Target, a bulb-type lectin domain-containing protein from Mucilaginibacter: MRYTIDLNKITLANGYSIEFNYKIKKTLTVHDVVIIVIDPPYDVIYNYNVFAISLTGDFLWRIGEIGSYCWESDHCPYVEAIVNENHELVLFNWCDTAVIVNYQTGQVIRTYQTK

Starting antibody Fv, numbered sequentially along each chain: VH: QVQLQQSDAELVKPGASVKISCKASGYTLTKYSIHWVKQKPEQGLEWIGYIRLSDGYTKYNEKFKGKATLTADKSSSTAYMQLNSLTSEDSAVYFCKMGDLHYWGQGTTLTVSS VL: DIVMTQSQKFMSTSLGNRVSVTCKASQNIFRELAWFQQKPGQSPKTLIYSASKRFSGVPDRFTGSGSGTDFTLTINNVQSEDLAEYFCQQTMLVPLTFGGGTKLEIK

This is the structural model for those sequences.
Amino acid sequence: MRYTIDLNKITLANGYSIEFNYKIKKTLTVHDVVIIVIDPPYDVIYNYNVFAISLTGDFLWRIGEIGSYCWESDHCPYVEAIVNENHELVLFNWCDTAVIVNYQTGQVIRTYQTK
Amino acid sequence: QVQLQQSDAELVKPGASVKISCKASGYTLTKYSIHWVKQKPEQGLEWIGYIRLSDGYTKYNEKFKGKATLTADKSSSTAYMQLNSLTSEDSAVYFCKMGDLHYWGQGTTLTVSS
Amino acid sequence: DIVMTQSQKFMSTSLGNRVSVTCKASQNIFRELAWFQQKPGQSPKTLIYSASKRFSGVPDRFTGSGSGTDFTLTINNVQSEDLAEYFCQQTMLVPLTFGGGTKLEIK
């Protein structure tokens, strides 16, 4: 067991814990990087809701902008994260966009529409 | 427009409890978090905690665990903060706010004096 | 806890000038920072969220910048109604800590 999740809180194997402002929706471990998808509040636009931490709790990156597929005024948070058959980290937002991300740096590599 | 209306100022004795209310109009409380913030005269702001109405989750600043209890009544769109075992250090203005960044209530002044 | 430091407790400026209020976080908070204005005798009002996004109804002479640990609220063309105290707050990790505040005086 590398970590445990309790609502807003992630507790790592070394006993270190991080407690986010918002509930953790999903986690995914890619090699030694923990990808954390936050469940954003309804009352703000919070579309960059994905963080990456090390197994010791160091923040590595936060997902950045993806260009013209999503309006700043739209509620398009990420809702899912997977590793695809090509071993790529893929994030899916609420606005039908898939985002392929470098798991080490958080750099957006490419995007595509899912509908 | 969203408005947050807080209950009137309170003058209470040490050792008592008080329950401060925060009523929302124009929005449904069940969709938002209500945060509570303390401000003593000539001092900064301290975050007390929040209640998330979608699932009933509450989170407190460790400094306020045991001091403050956050509740809400969905049917009346009202959030409450109860403060227990009051001392003069609890004398302050208390604010509610909807969400992290949006609307603030007008504040409730609490005076604890013997 | 993440410590938010506003190193300047008081600032003085003149009408029409530009002023910058700074805020430093004790660890990387990316862009999870809000700015609030509190005028004497009033409740705080949100100016900026996500480091640089203006809240509805905030004049465009208020701008936020920075990421990571160093953040700035800039007030261009300072007006008499900008007499207030300005607070930053990190919104990433519980407890959601505030800076100590910066009081702006207008000569």

The site spans strands and loops of the target. It offers a hydrophobic patch (Ile18, Phe20, Phe51, Phe59, Trp61), backbone hydrogen-bonding groups at Glu19 and Asn21, a loop from Pro41 to Tyr46, and charges including Lys23, Arg62 and Glu72. All structures and outcomes here come from computer prediction, so real binding may differ.

## Round 1

What is the expected affinity change for heavy-chain K31S and G99L with light-chain M92V?

Result: A large predicted decrease. In the start, heavy-chain Lys31 rests on target Tyr42, and the Gly99 backbone hydrogen-bonds to Asp43. Light-chain Met92 lies against target Phe51 and Phe59, its backbone bonded to Asn21. Leucine may crowd the glycine's space, or valine may fall short, but the variant has no reliable pose to tell us.

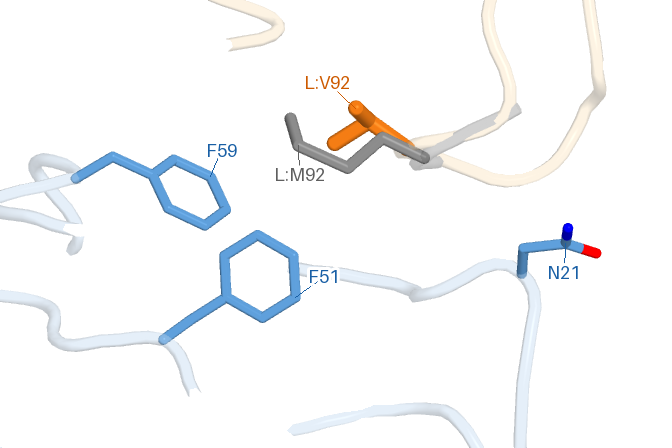
Light-chain M92V overlaid near target Asn21, Phe51 and Phe59, with the old side chain gray, the new orange and target residues blue. Throughout, dashed lines are the polar contacts of just the one model drawn; only those that persist from model to model count as bonds in the text.

## Round 2

Determine whether binding rises after heavy-chain Y50R and G99Q with light-chain F30I.

Result: No, predicted binding falls sharply. Heavy-chain Tyr50 normally hydrogen-bonds to the target's Asn21 backbone, while light-chain Phe30 nestles against Phe51, Phe59, Trp61 and Arg62. Both rings go and heavy-chain Gly99 gains bulk, so blame cannot be divided.

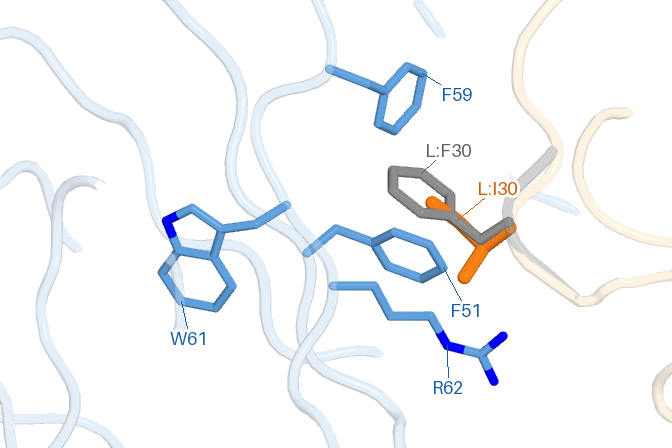
Light-chain F30I overlaid near target Phe51, Phe59, Trp61 and Arg62.

## Round 3

How do heavy-chain Y32L and Y50F with light-chain R31Y look for binding?

Result: Very poor in the model, which cannot place the variant with confidence. Heavy-chain Tyr32 leans on target Asp43, and light-chain Arg31 only grazes Arg62. Y50F removes the hydroxyl available to bond with target Asn21, a plausible but unisolated cost.

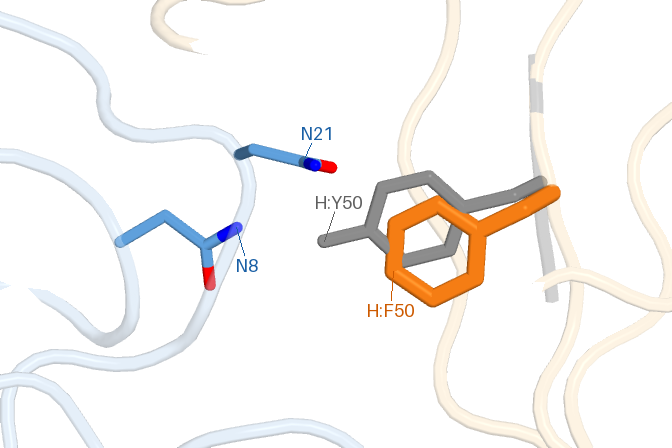
Heavy-chain Y50F overlaid near target Asn8 and Asn21.

## Round 4

Does heavy-chain L101M render the binder less effective at binding the target?

Result: Yes, less effective, by prediction. Leu101, in CDR-H3, sits against target Val44. Methionine is also hydrophobic, but its flexible, unbranched chain may fit less snugly; its placement is uncertain.

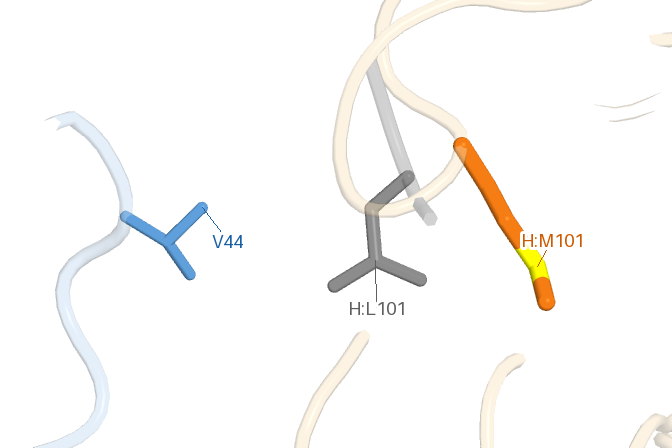
Heavy-chain L101M near target Val44.

## Round 5

What is the expected affinity change for light-chain E32W?

Result: A steep computed decrease. Glu32 hydrogen-bonds to target Tyr46 and forms a salt bridge with Arg62, pressing against both. No dependable pose emerges for tryptophan, whose bulk and lack of charge probably disrupt this polar pairing.

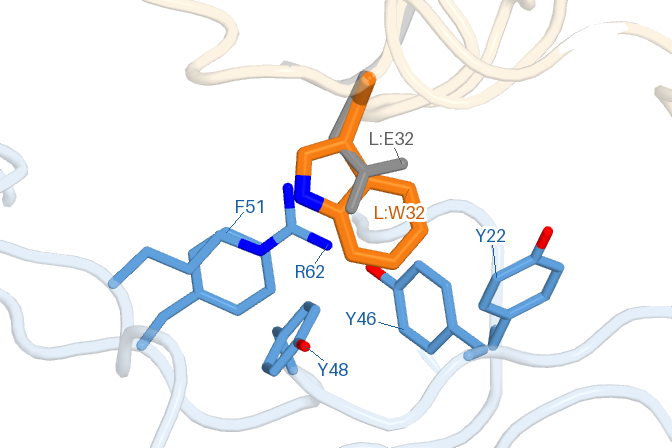
Light-chain E32W overlaid near target Tyr22, Tyr46, Tyr48, Phe51 and Arg62.

## Round 6

Determine whether binding rises after light-chain L93W.

Result: No, it is predicted to fall a long way. Leu93, in CDR-L3, fits among target Ile18, Phe20 and Phe59. The variant's pose is unresolved, but a large rigid ring may overfill that space.

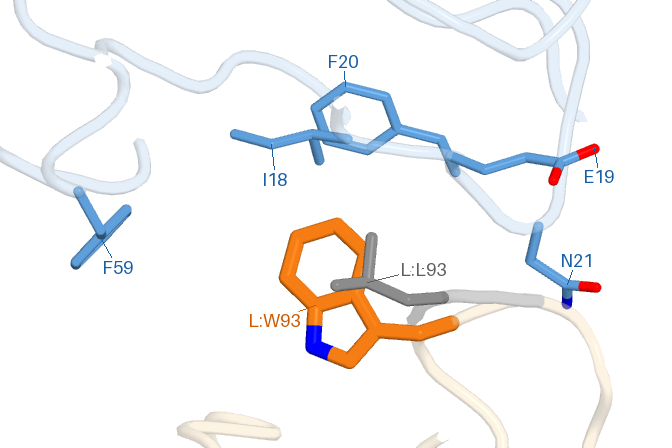
Light-chain L93W near target Ile18, Glu19, Phe20, Asn21 and Phe59.

## Round 7

How do light-chain F30I, R31A and L93F look for binding?

Result: Poor; modelled binding deteriorates greatly. Light-chain Phe30 and Leu93 both touch target Phe59, so two sides of one hydrophobic contact change together, while Arg31 has little contact to lose. With no settled pose, the individual effects remain unknown.

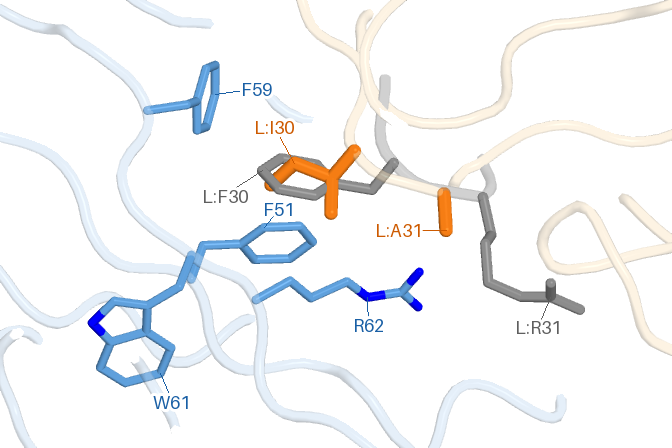
Light-chain F30I and R31A near target Phe51, Phe59, Trp61 and Arg62.

## Round 8

Does light-chain F30M render the binder less effective at binding the target?

Result: Yes, far less effective in the prediction. This swap isolates the CDR-L1 ring, and the model loses track of the pose. Methionine presumably cannot reproduce a flat face against the target's aromatic cluster and Arg62.

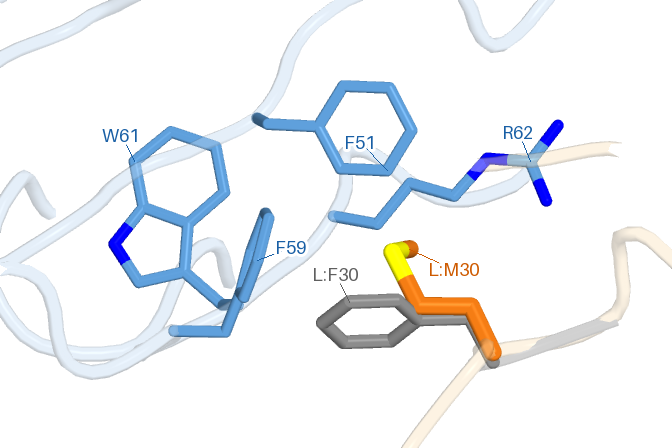
Light-chain F30M overlaid near target Phe51, Phe59, Trp61 and Arg62.

## Round 9

What is the expected affinity change for light-chain K53N?

Result: A large predicted decrease. Lys53, in CDR-L2, forms a salt bridge with target Glu72. Asparagine is shorter and neutral, so losing that pair is the likely cause, although no trustworthy pose confirms it.

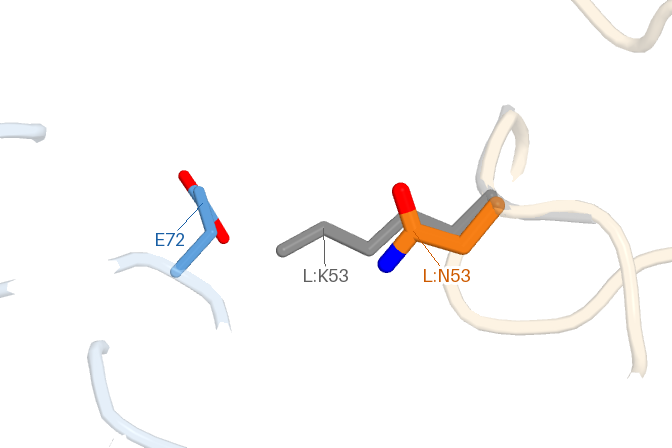
Light-chain K53N overlaid near target Glu72.

## Round 10

Determine whether binding rises after heavy-chain Y32F, D55G and L101F.

Result: No, computed binding falls. Heavy-chain Tyr32 and Leu101 meet target Asp43 and Val44 respectively, while Asp55 has no lasting contact. The variant's pose is too uncertain to explain the loss, and the start remains the running best.

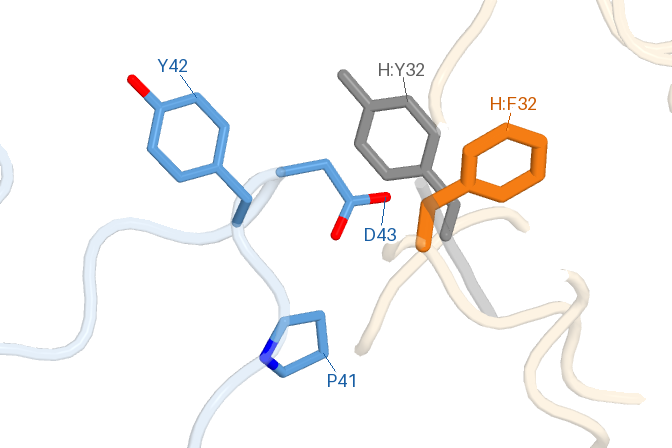
Heavy-chain Y32F near target Pro41, Tyr42 and Asp43.

## Round 11

How do heavy-chain Y32H and Y57V with light-chain M92L look for binding?

Result: Promising: predicted binding improves, and all three swaps enter the running best. Light-chain Leu92 keeps the backbone bond to target Asn21 and the contacts with Phe51 and Phe59, and adds Phe20. Heavy-chain His32 meets target Tyr42 in place of Asp43, and Val57 still touches Leu7.

Heavy-chain Asp100 gives up its bond to target Asn21 and its packing with Tyr22, settling against Pro41 near the like-charged Asp43. Fuller hydrophobic packing may outweigh this, but no single swap can take the credit.

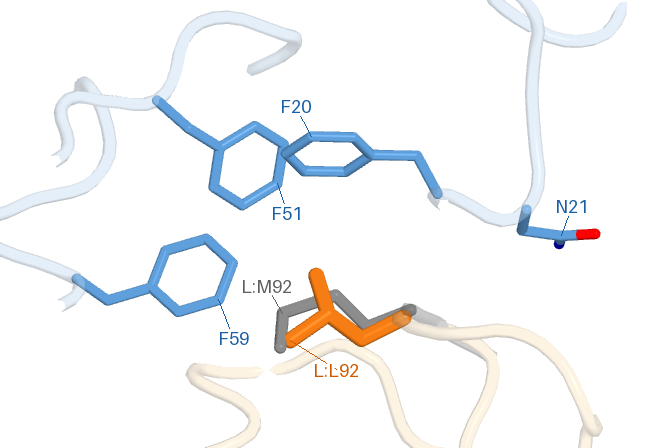
Light-chain M92L near target Phe20, Asn21, Phe51 and Phe59.

## Round 12

Do light-chain F30W, L92Y and V94R render the binder less effective at binding the target?

Result: Yes, much less effective, as modelled. Light-chain Phe30 and Leu92 share target Phe51 and Phe59, so enlarging both may cause crowding. Val94 lies against target Glu19, backbone bonded to backbone. Arginine could in principle pair with that acid, but no credible pose appears.

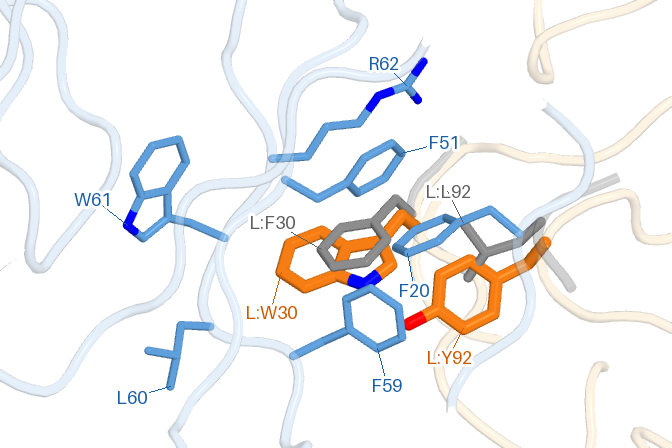
Light-chain L92Y and F30W overlaid near target Phe20, Phe51, Phe59, Leu60, Trp61 and Arg62.

## Round 13

What is the expected affinity change for light-chain F30L?

Result: A large computed decrease, with the binder's position left in doubt. Leucine, like methionine, keeps hydrophobicity but lacks the ring, which suggests that shape matters against target Phe51, Phe59, Trp61 and Arg62.

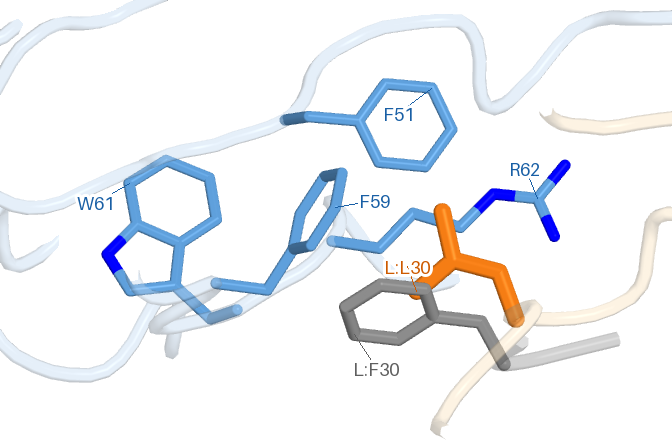
Light-chain F30L overlaid near target Phe51, Phe59, Trp61 and Arg62.

## Round 14

Determine whether binding rises after heavy-chain R52E.

Result: Yes, it rises in the prediction, and the swap joins the running best. Arg52, in CDR-H2, only brushes target Leu7 and Lys23. Glutamate forms a salt bridge with Lys23, and heavy-chain Asp55 now does too, so replacing a like charge with an opposite one probably explains the gain.

Elsewhere in the heavy chain, Lys59 gains contact with target Asn8, Val57 leaves Leu7, and Asp100 is no longer close to Asp43.

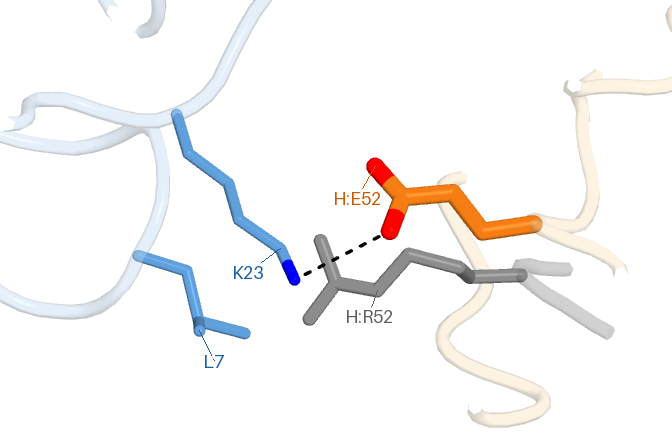
Heavy-chain R52E near target Leu7 and Lys23.

## Round 15

How does light-chain V94I look for binding?

Result: Promising: modelled binding improves, and the running best takes the swap. Isoleucine keeps valine's packing and backbone bond with target Glu19 and also reaches Phe20. That extra hydrophobic contact seems to outweigh two heavy-chain losses: Lys59's packing against target Glu19 and Asp100's hydrogen bond to Tyr22.

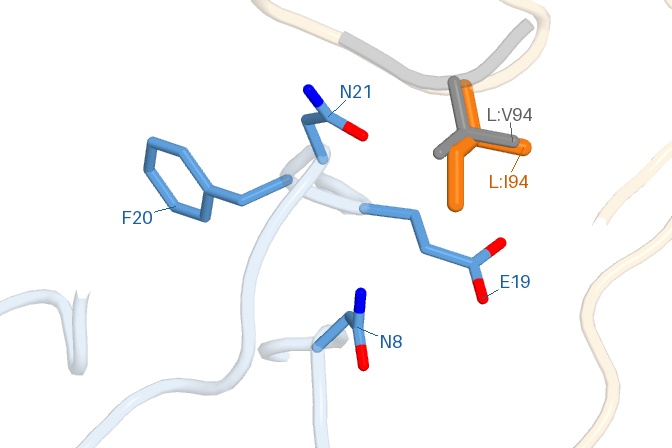
Light-chain V94I near target Asn8, Glu19, Phe20 and Asn21.

## Round 16

Does heavy-chain D100N with light-chain F30G and T91Y render the binder less effective at binding the target?

Result: Yes, far less effective, by prediction. Heavy-chain Asn100 trades contact with target Pro41 for a hydrogen bond to Tyr22. Light-chain Gly30 leaves the aromatic cluster and merely skims target Arg62, while Tyr91 loses the backbone bond to Asn21, scarcely meeting it or Tyr22. Light-chain Leu92 and Leu93 also lose target Phe59. The stripped hydrophobic patch is a likely cause, though the swaps are not separated.

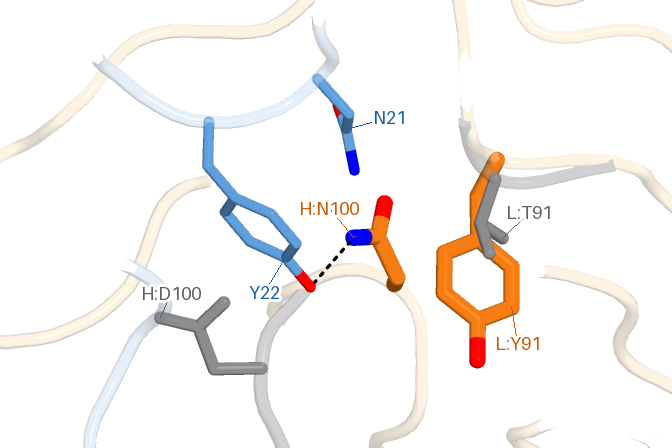
Heavy-chain D100N and light-chain T91Y near target Asn21 and Tyr22, with the old binder overlaid on the new pose.

## What the target wants

The best design overall comes from round 15: VH: QVQLQQSDAELVKPGASVKISCKASGYTLTKHSIHWVKQKPEQGLEWIGYIELSDGVTKYNEKFKGKATLTADKSSSTAYMQLNSLTSEDSAVYFCKMGDLHYWGQGTTLTVSS VL: DIVMTQSQKFMSTSLGNRVSVTCKASQNIFRELAWFQQKPGQSPKTLIYSASKRFSGVPDRFTGSGSGTDFTLTINNVQSEDLAEYFCQQTLLIPLTFGGGTKLEIK

It carries heavy-chain Y32H, R52E and Y57V with light-chain M92L and V94I, and is predicted to bind far better than the start. In its confidently modelled interface, heavy-chain His32 hydrogen-bonds to target Asp43, and Val57 touches Leu7.

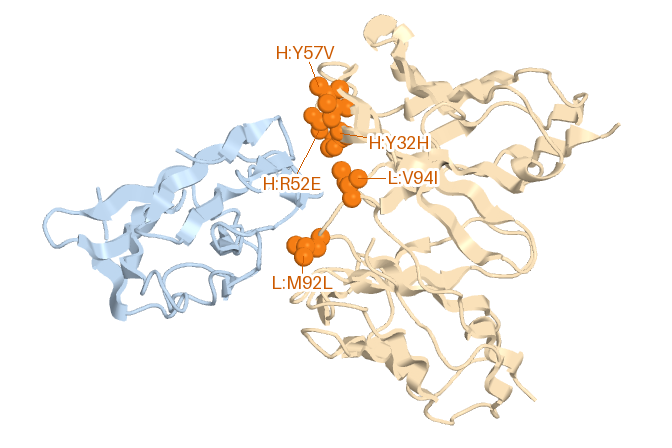
The final complex, with the target pale blue, the binder pale orange and changed side chains as orange spheres.

On the target's hydrophobic patch, the predictions favor light-chain phenylalanine at 30, leucine at 92 and 93, and isoleucine at 94, with CDR-L3 backbone bonds to target Glu19 and Asn21. Around it they favor complementary charges: light-chain Glu32 and Lys53 facing target Arg62 and Glu72, and heavy-chain Glu52 and Asp55 facing Lys23. Heavy-chain Lys59 also pairs with target Glu19, though it is never varied.

The predictions argue against replacing light-chain Phe30, putting a large ring at light-chain 93, removing the charge at light-chain 32 or 53, or exchanging heavy-chain Leu101 for methionine. Keeping heavy-chain Tyr50 and Gly99 and light-chain Thr91 looks prudent, but they change only alongside other swaps, so that evidence is weaker.